Substitutions in a minibinder against a hemerythrin family protein

The binder covers a helical surface of a hemerythrin family protein from a Rhodospirillaceae bacterium, where small and nonpolar side chains are bordered by charged ones. All structures and outcomes described here are computational predictions, and real binding may differ.

Target sequence: MTLMALINWHTGFETGILSVDVEHREMLKLLNDLHNELCRDPKSNGVIFFLGEVYANIVAHFALEEKIMREIAYDDYRTHKDQHERLLGDIRKIIDDHRGRGYGGAPHLLADLLKDWFEEHFHVYDARLALVSEGRPIS

Starting binder sequence (76 residues): MEREPTIEELKTILDFLENGKKDELKDFIENIEGFESSKTFRQLKYLIEAYLADDEDILDFLKDRVKFLIEKKENQ

Here is the predicted structure of the unmutated complex.
Amino acid sequence: MTLMALINWHTGFETGILSVDVEHREMLKLLNDLHNELCRDPKSNGVIFFLGEVYANIVAHFALEEKIMREIAYDDYRTHKDQHERLLGDIRKIIDDHRGRGYGGAPHLLADLLKDWFEEHFHVYDARLALVSEGRPIS
Amino acid sequence: MEREPTIEELKTILDFLENGKKDELKDFIENIEGFESSKTFRQLKYLIEAYLADDEDILDFLKDRVKFLIEKKENQ
């Protein structure tokens, strides 16, 4: 069995907002744990557990970002929140399909989707939020 | 070592959520020691703060999350 990280942390993921960066690191750890369990045993109860933890982490992370956006009266609030709502809908559908039928034939599809989403959300949406919230360069 | 929520703490939170006791819930989470050092509590804090800021759509998920955490601990 080969254990490989789906996503490695690098400085490009840092927003400079401490609370957001903490949650990003926790999300990455959970995504890598889910990936490792999918590689080990895609039908295990461990996959179901990590998938639930990833989903809960994402909901809480979005709640934190939306709180920040409300506190600063963020002018792109609706666009950012719409992206949150779209992704949560996609993830819930995938989770429901997994519980009903399993991902026996495509166990890595969910991990790849979450990886692509995390990278897009981070580099497009959270980076802009970080710049607006502080108004200073992040070294 | 991270501090995890106790079953008693989780049941108290669930009771406040089920009965709409927002003021009591706010007071309770503000007085929990070690809240910021616990990953689970940090996540619950963000969800609860959204609920207290009138995001009523999050309530069903939040109740289900707390019930799941209680069940998980009872099965350990």
């Amino acid at each position: 069995m080969t254990l490989m990280a789906l996503i490695n942390w690098h400085t490009g993921f840092e927003t400079g907002i401490l609370s957001v960066d903490v949650e990003h690191r926790e999300m990455l750890k959970l995504l890598n744990d889910l990936h490792n369990e999918l590689c080990r045993d895609p039908k295990s109860n461990g996959v179901i557990f990590f998938l639930g933890e990833v989903y809960a982490n994402i909901v809480a992370h979005f709640a934190l970002e939306e709180k920040i956006m409300r506190e600063i009266a963020y002018d792109d609030y609706r666009t950012h929140k719409d992206q949150h709502e779209r992704l949560l809908g996609d993830i819930r559908k995938i989770i429901d399909d997994h519980r009903g039928r399993g991902y026996g034939g495509a166990p890595h599809l969910l991990a790849d989707l979450l990886k692509d989403w995390f990278e897009e959300h981070f580099h497009v949406y959270d980076a802009r939020l970080a710049l607006v919230s502080e108004g200073r360069p992040i070294s | 070592m991270e501090r995890e929520p106790t079953i008693e703490e989780l049941k108290t939170i669930l009771d406040f959520l089920e009965n709409g006791k927002k003021d009591e819930l706010k007071d309770f989470i503000e007085n929990i020691e070690g809240f910021e050092s616990s990953k689970t509590f940090r996540q619950l804090k963000y969800l609860i703060e959204a609920y207290l800021a009138d995001d009523e759509d999050i309530l069903d998920f939040l109740k289900d999350r707390v019930k799941f955490l209680i069940e998980k601990k009872e099965n350990q």

The starting design meets the target through helix 3, helix 4 and the loop between them. Target residues A56, V59, A60 and L64 lie beneath it, with E23, E26, E53, E66 and K67 around them. Each mutant is made from, and compared with, the baseline, meaning the best design up to that point. All substitutions are in the binder.

1. I58Y with D64S can be regarded as an upgrade to predicted binding. In the binder's loop, I58 touches only target V59. The longer tyrosine also lies against target A63 and E66, and hydrogen-bonds to E66 and the A63 backbone. Nearby, binder D55 gains a salt bridge to target K81, although binder D57 approaches the like-charged target E85. Position 64, in helix 4, makes no lasting contact as either residue, so the tyrosine is the likelier, though untested, source of the gain. This mutant becomes the baseline.

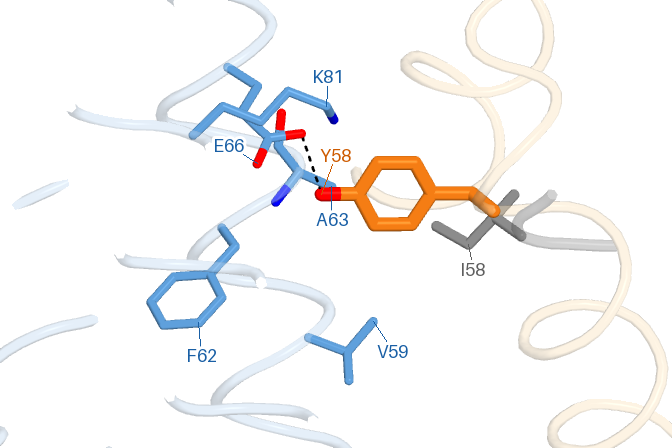
I58Y beside target V59, A63 and E66, with the old side chain in gray, the new one in orange and target residues in blue. In every panel, a dashed line is a polar contact in that particular model; the text follows the consensus of the predictions, so the two can differ.

2. The substitutions are E36D and Y58V, and the predicted hold on the target is looser. Binder loop position 36 stays clear of the target. Valine at 58 only grazes target V59, giving up the tyrosine's packing and hydrogen bonds at A63 and E66. It is probably too short for this site, and the baseline is kept.

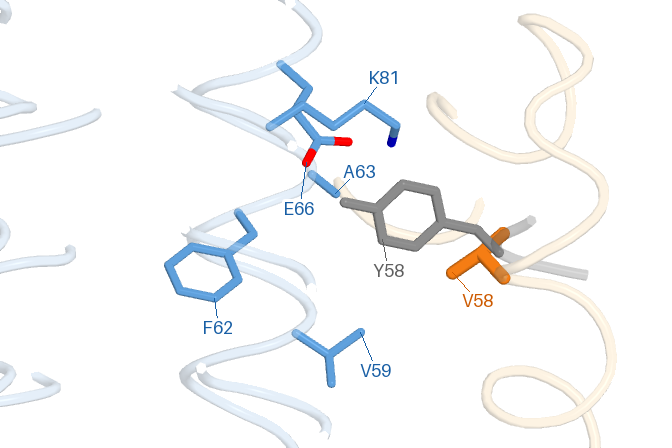
Y58V with target V59, A63 and E66.

3. With L47F and A50D in place, the binder falls far short of the baseline in predicted binding. In helix 3, L47 rests on target V59 and A60, while A50 brushes target A63 and R70. The mutant cannot be placed reliably, so its contacts are unknown. A bulkier ring or a carboxylate in close quarters could each be responsible, and neither is kept.

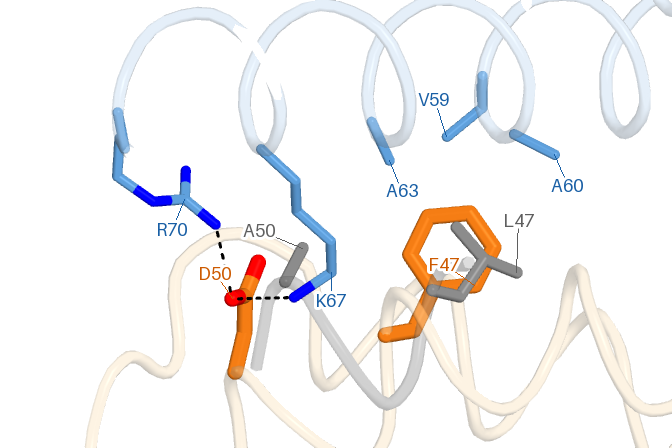
L47F and A50D with target V59, A60, A63 and R70.

4. As for Q43H with F61L, predicted binding stays about where it was. In helix 3, histidine keeps the glutamine's contact with target A60, reaches N57 and hydrogen-bonds to E23. In helix 4, leucine retains target Y55 and V59 but loses A56. Binder K39 also gains a hydrogen bond to target N57, and binder A53 meets target R70. Gains and losses may cancel, and the baseline stands.

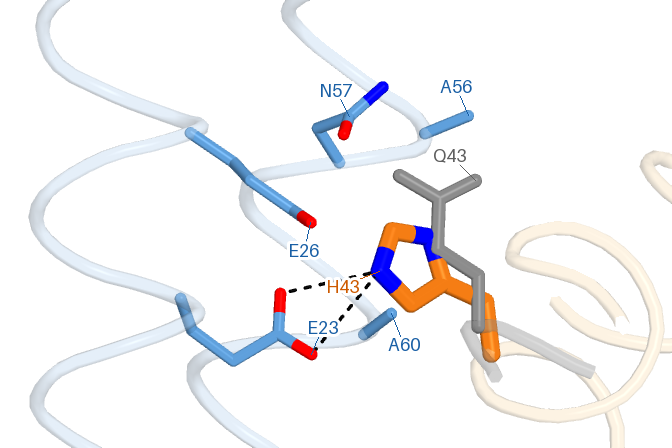
Q43H with target E23, N57 and A60.

5. The prediction for D57R with F61Y is, in a word, worse. Arginine at binder loop position 57 turns a repulsion from target E85 into a salt bridge, but lies against the positive target K81. Y61 touches the same target residues as F61, namely Y55, A56 and V59, while binder Y58 loses its hydrogen bond to the target A63 backbone. The new repulsion or a hydroxyl on a largely nonpolar patch may account for the decline. Both substitutions are discarded.

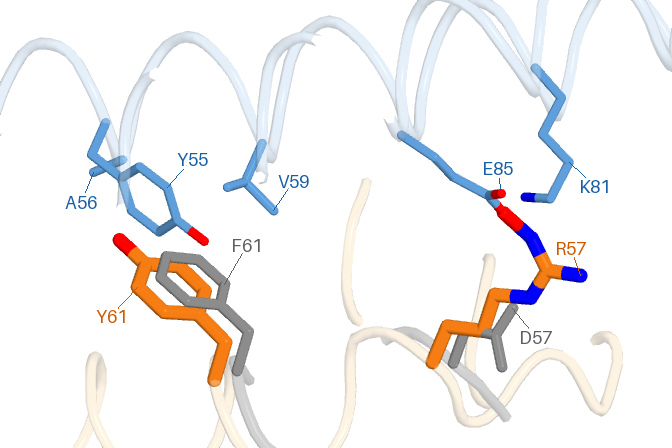
F61Y and D57R with target Y55, V59, K81 and E85.

6. K39F with F61G amounts to a large downgrade in predicted binding, and no dependable placement emerges. In the baseline, binder K39 of helix 3 lies along target E26, and F61 covers target Y55, A56 and V59. The mutant removes a positive charge beside an acid and strips away a nonpolar ring, with a glycine that may also destabilize helix 4. Either could be damaging, and the baseline is retained.

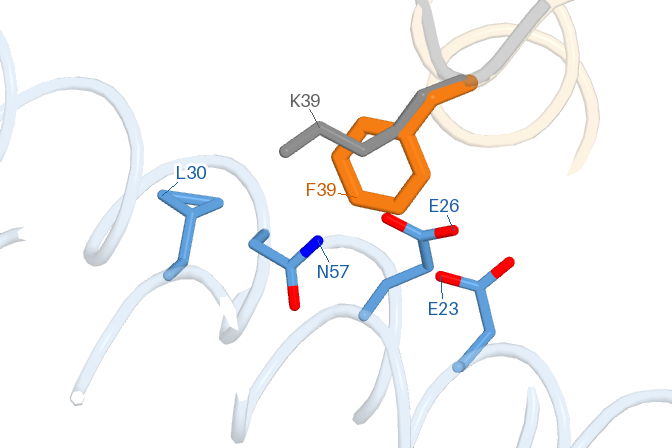
K39F, laid onto the earlier design's pose, with target E26, L30 and N57.

7. The substitutions are E49K and Y58F, and the modelled hold is far looser, with the binder's position left uncertain. Binder E49, in helix 3, forms a salt bridge with target K67, which a lysine would be expected to repel. Phenylalanine keeps the ring at 58 but lacks the hydroxyl for hydrogen bonding. The two effects cannot be separated, and neither substitution is carried forward.

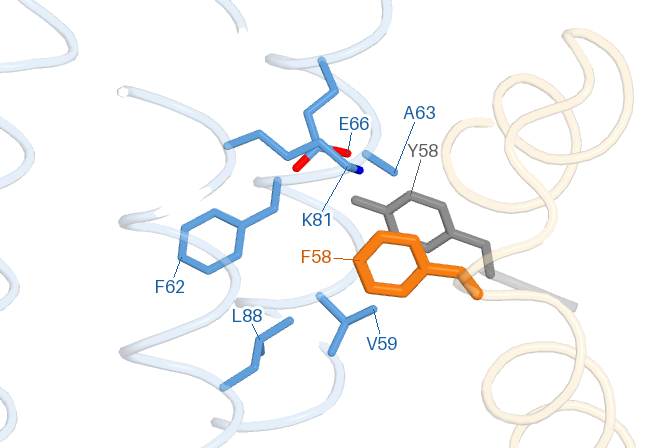
Y58F, laid onto the earlier design's pose, with target V59, A63 and E66.

8. With Y46R and D55E, the binder is predicted to underperform the baseline by a wide margin. Y46, in helix 3, lies against target E23 and L64. Arginine touches A60 and L64 and forms a salt bridge with E23, but binder R42 loses its own bridge to that glutamate, suggesting competition. In the loop, E55 only skims target R70, Y77 and K81, where D55 paired with K81. Binder Y58 also loses its packing against target E66 and its bond to the A63 backbone. The baseline is unchanged.

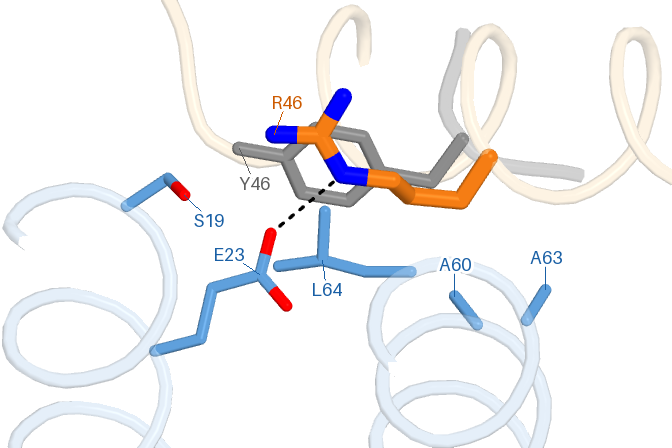
Y46R with target E23, A60 and L64.

9. For R42L with A50K, predicted binding gets much worse, and no trustworthy complex is obtained. Leucine cannot reproduce the salt bridge from binder R42, in helix 3, to target E23. Lysine at 50 puts a long, positive side chain where alanine just reaches target A63 and R70, inviting crowding or repulsion. Both are dropped.

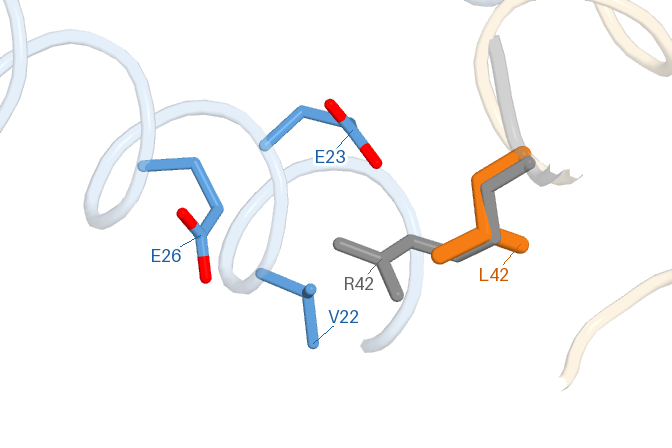
R42L, laid onto the earlier design's pose, with target V22, E23 and E26.

10. R42K with D57N is best summarized as neutral for predicted binding. Lysine preserves the salt bridge to target E23, so positive charge may matter more than the choice of side chain. Asparagine removes the charge conflict with target E85 and makes only a glancing contact there. Binder K39 and Q43 gain hydrogen bonds to the target's own N57, without net benefit. The baseline stays.

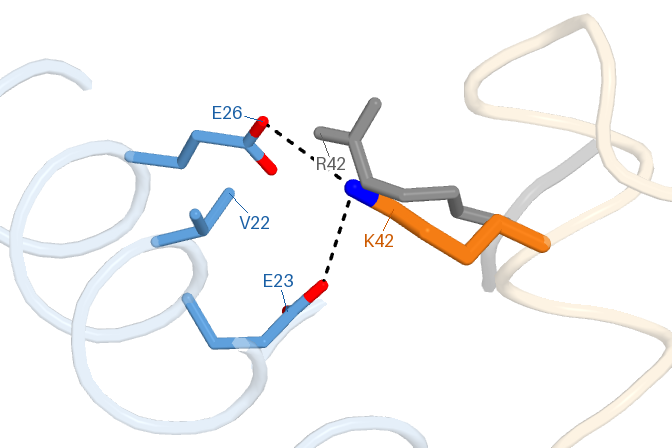
R42K with target V22, E23 and E26.

11. K39R with K72R represents an upgrade to predicted binding. Where K39 merely lies against target E26, arginine forms a salt bridge and extends to L30, despite approaching the positive target K29. In helix 4, K72 hardly reaches target F49, whereas R72 rests against its ring. Arginine's length and flat guanidinium group plausibly help at both sites, though their shares are unknown. Binder D57 gains a salt bridge to target K81, and Y58 loses its bond to the target A63 backbone, which thus appears dispensable. This mutant becomes the baseline.

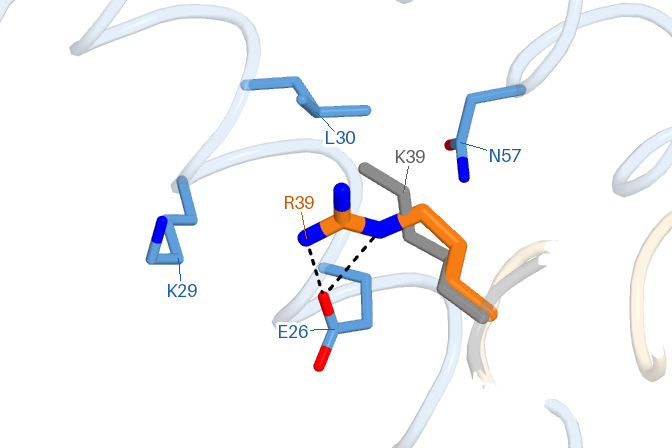
K39R with target E26, K29 and L30.

12. The substitutions are Q43F and F61Y, and the computed hold is much looser. F43 touches target A56 as well as A60, but Y61 loses A56. Other binder residues also let go of the target: R39 of L30, L47 of A60 and R65 of A56. The added bulk may prop the helices away from these small alanines. Neither substitution is adopted.

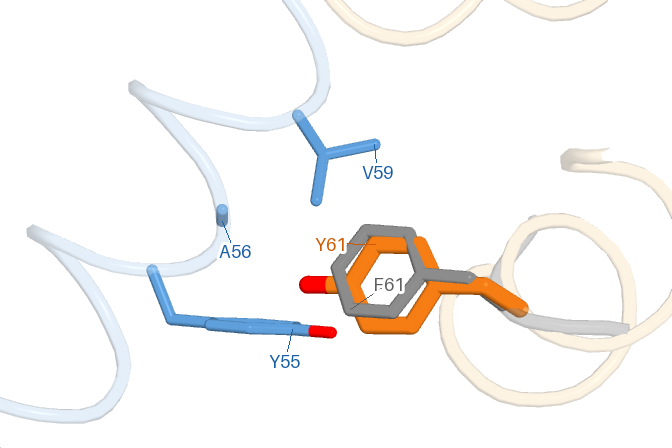
F61Y with target Y55, A56 and V59.

13. Carrying Q43V and A50G, the binder falls far below the baseline in predicted binding and has no well-defined position. Valine shortens the side chain that meets target A60, and glycine removes the methyl group near target A63. Both residues also favor helices less than those they replace, so helix 3 itself may suffer. The baseline is kept.

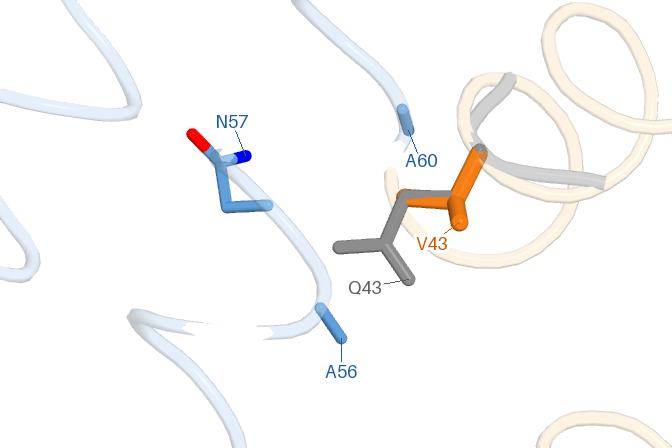
Q43V, laid onto the earlier design's pose, with target A56, N57 and A60.

14. In the case of E49A with R65K, predicted binding gets worse. Binder E49 only grazes target K67 in this baseline, and A49 makes a backbone hydrogen bond to target R70. In helix 4, R65 pairs with target E53 and lies over A56, whereas lysine holds neither, so charge alone seems insufficient. Binder Y46 and A53 gain contacts with target A63 and R70, respectively, but the polar links from binder R39, Y46 and D55 to target E26, E23 and R70 disappear. The mutant is set aside.

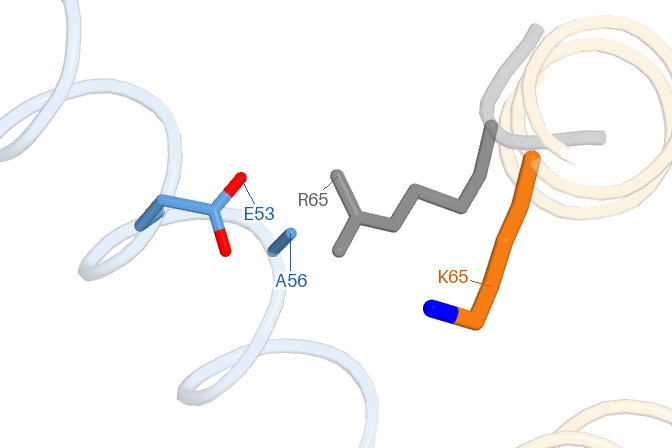
R65K with target E53 and A56.

15. The predicted result of F61L with R65M is, in short, much worse. L61 keeps only target V59, and M65 scarcely reaches A56 and cannot form a salt bridge with E53. Binder R39 leaves target L30, bonds to target N57 and moves its salt bridge from E26 to E23, which binder R42 loses. Since F61L is tolerated alongside Q43H in mutant 4, losing R65 is a plausible cause, although the backgrounds differ. The baseline stands.

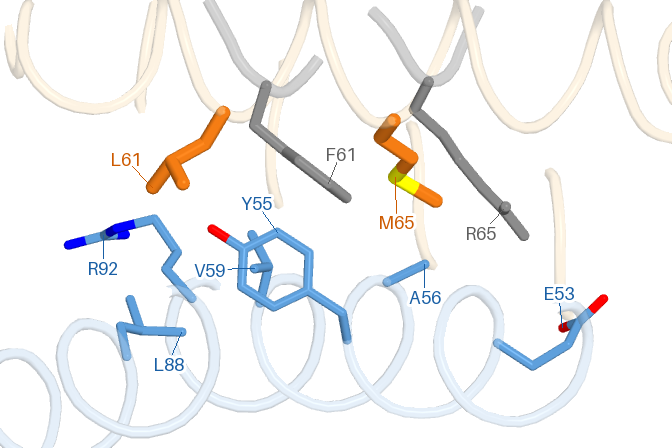
F61L and R65M with target E53, Y55, A56 and V59.

16. Y46K with R72W constitutes a large downgrade to predicted binding. Baseline Y46 hydrogen-bonds to target E23 and covers A60 and L64. Lysine forms a salt bridge with E23 and keeps A60 but loses L64, while W72 still rests on target F49. Binder R39 and R42 lose their salt bridges, Q43 slips from target A60 to N57, and binder D57 nears the like-charged target E66. An extra cation at 46 again seems to disturb its neighbors, though the tryptophan may contribute. Neither is retained.

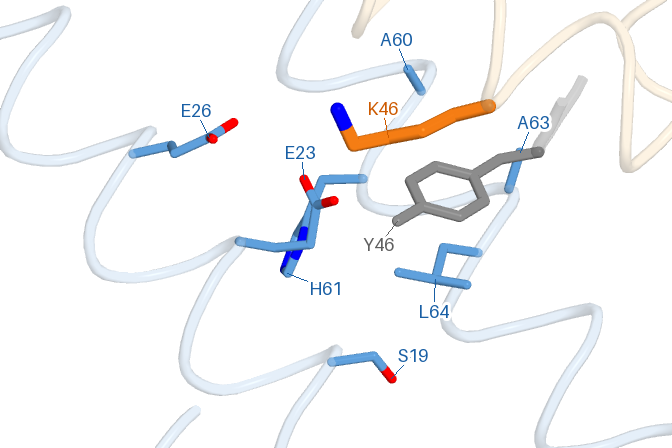
Y46K with target E23, A60 and L64.

17. The substitutions are Y46R and D55E, now on the baseline containing R39 and R72, and the predicted hold is looser. This time E55 keeps the salt bridges to target R70 and K81 and adds a hydrogen bond to Y77, while still lying near E66. R46 again pairs with target E23 and touches A60 and L64. Binder R42 shifts from E23 to E26, R39 loses its bridge to E26, and Y58 loses its packing against target E66. The recurring displacement of R42 points toward position 46 as the problem. The mutant is not adopted.

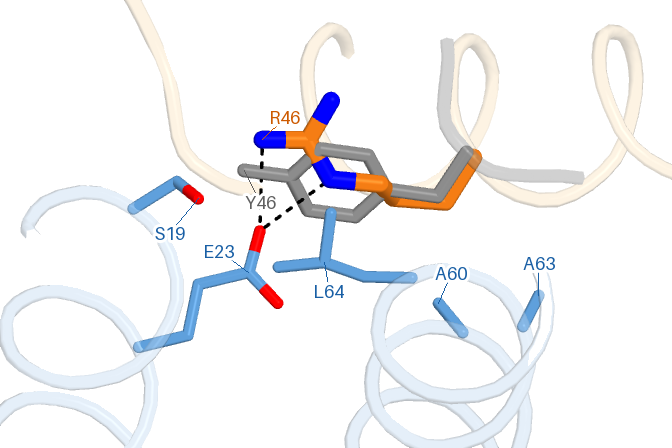
Y46R with target E23, A60 and L64.

The best design overall is mutant 11, which carries K39R, I58Y, D64S and K72R. Its predicted binding is far better than that of the starting design, and its interface is modelled with confidence.

Final binder sequence: MEREPTIEELKTILDFLENGKKDELKDFIENIEGFESSRTFRQLKYLIEAYLADDEDYLDFLKSRVKFLIERKENQ

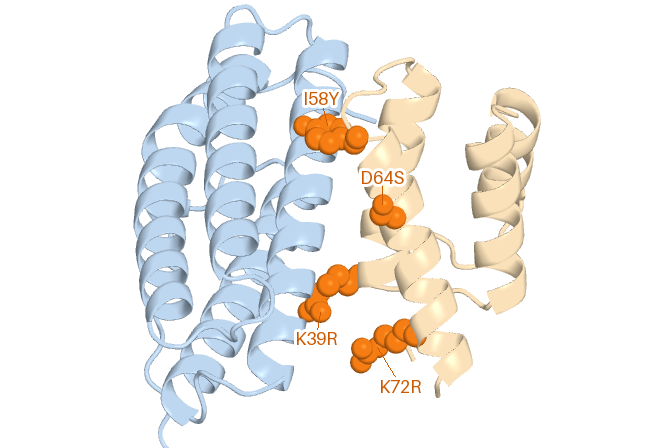
The final complex, with the target in pale blue, the binder in pale orange and side chains that differ from the start as orange spheres.

The predictions favor a binder that covers the target's nonpolar center with closely fitting side chains, although paired substitutions leave each position's share an inference. Binder L47 and F61 cover target A60, V59, A56 and Y55. Tyrosine is favored at binder positions 46 and 58, each combining nonpolar packing with a hydrogen bond to a bordering target glutamate, E23 and E66 respectively. Position 43 accepts a medium-sized polar residue, glutamine or histidine. Position 50 is best left as alanine, since every mutant altering it fares far worse.

Around this center, the predictions favor arginine at binder 39 for target E26 and L30, arginine or lysine at 42 for E23, arginine at 65 for E53 and A56, and arginine at 72 against F49. Aspartate at binder 55 suits target R70 and K81, and position 57 accepts aspartate or asparagine. They disfavor a cation at 46, loss of charge at 42, replacement of R65 or Y58, tyrosine or glycine at 61, and added bulk over the target's alanines. A new salt bridge appears to be of little use when it displaces one the binder already makes.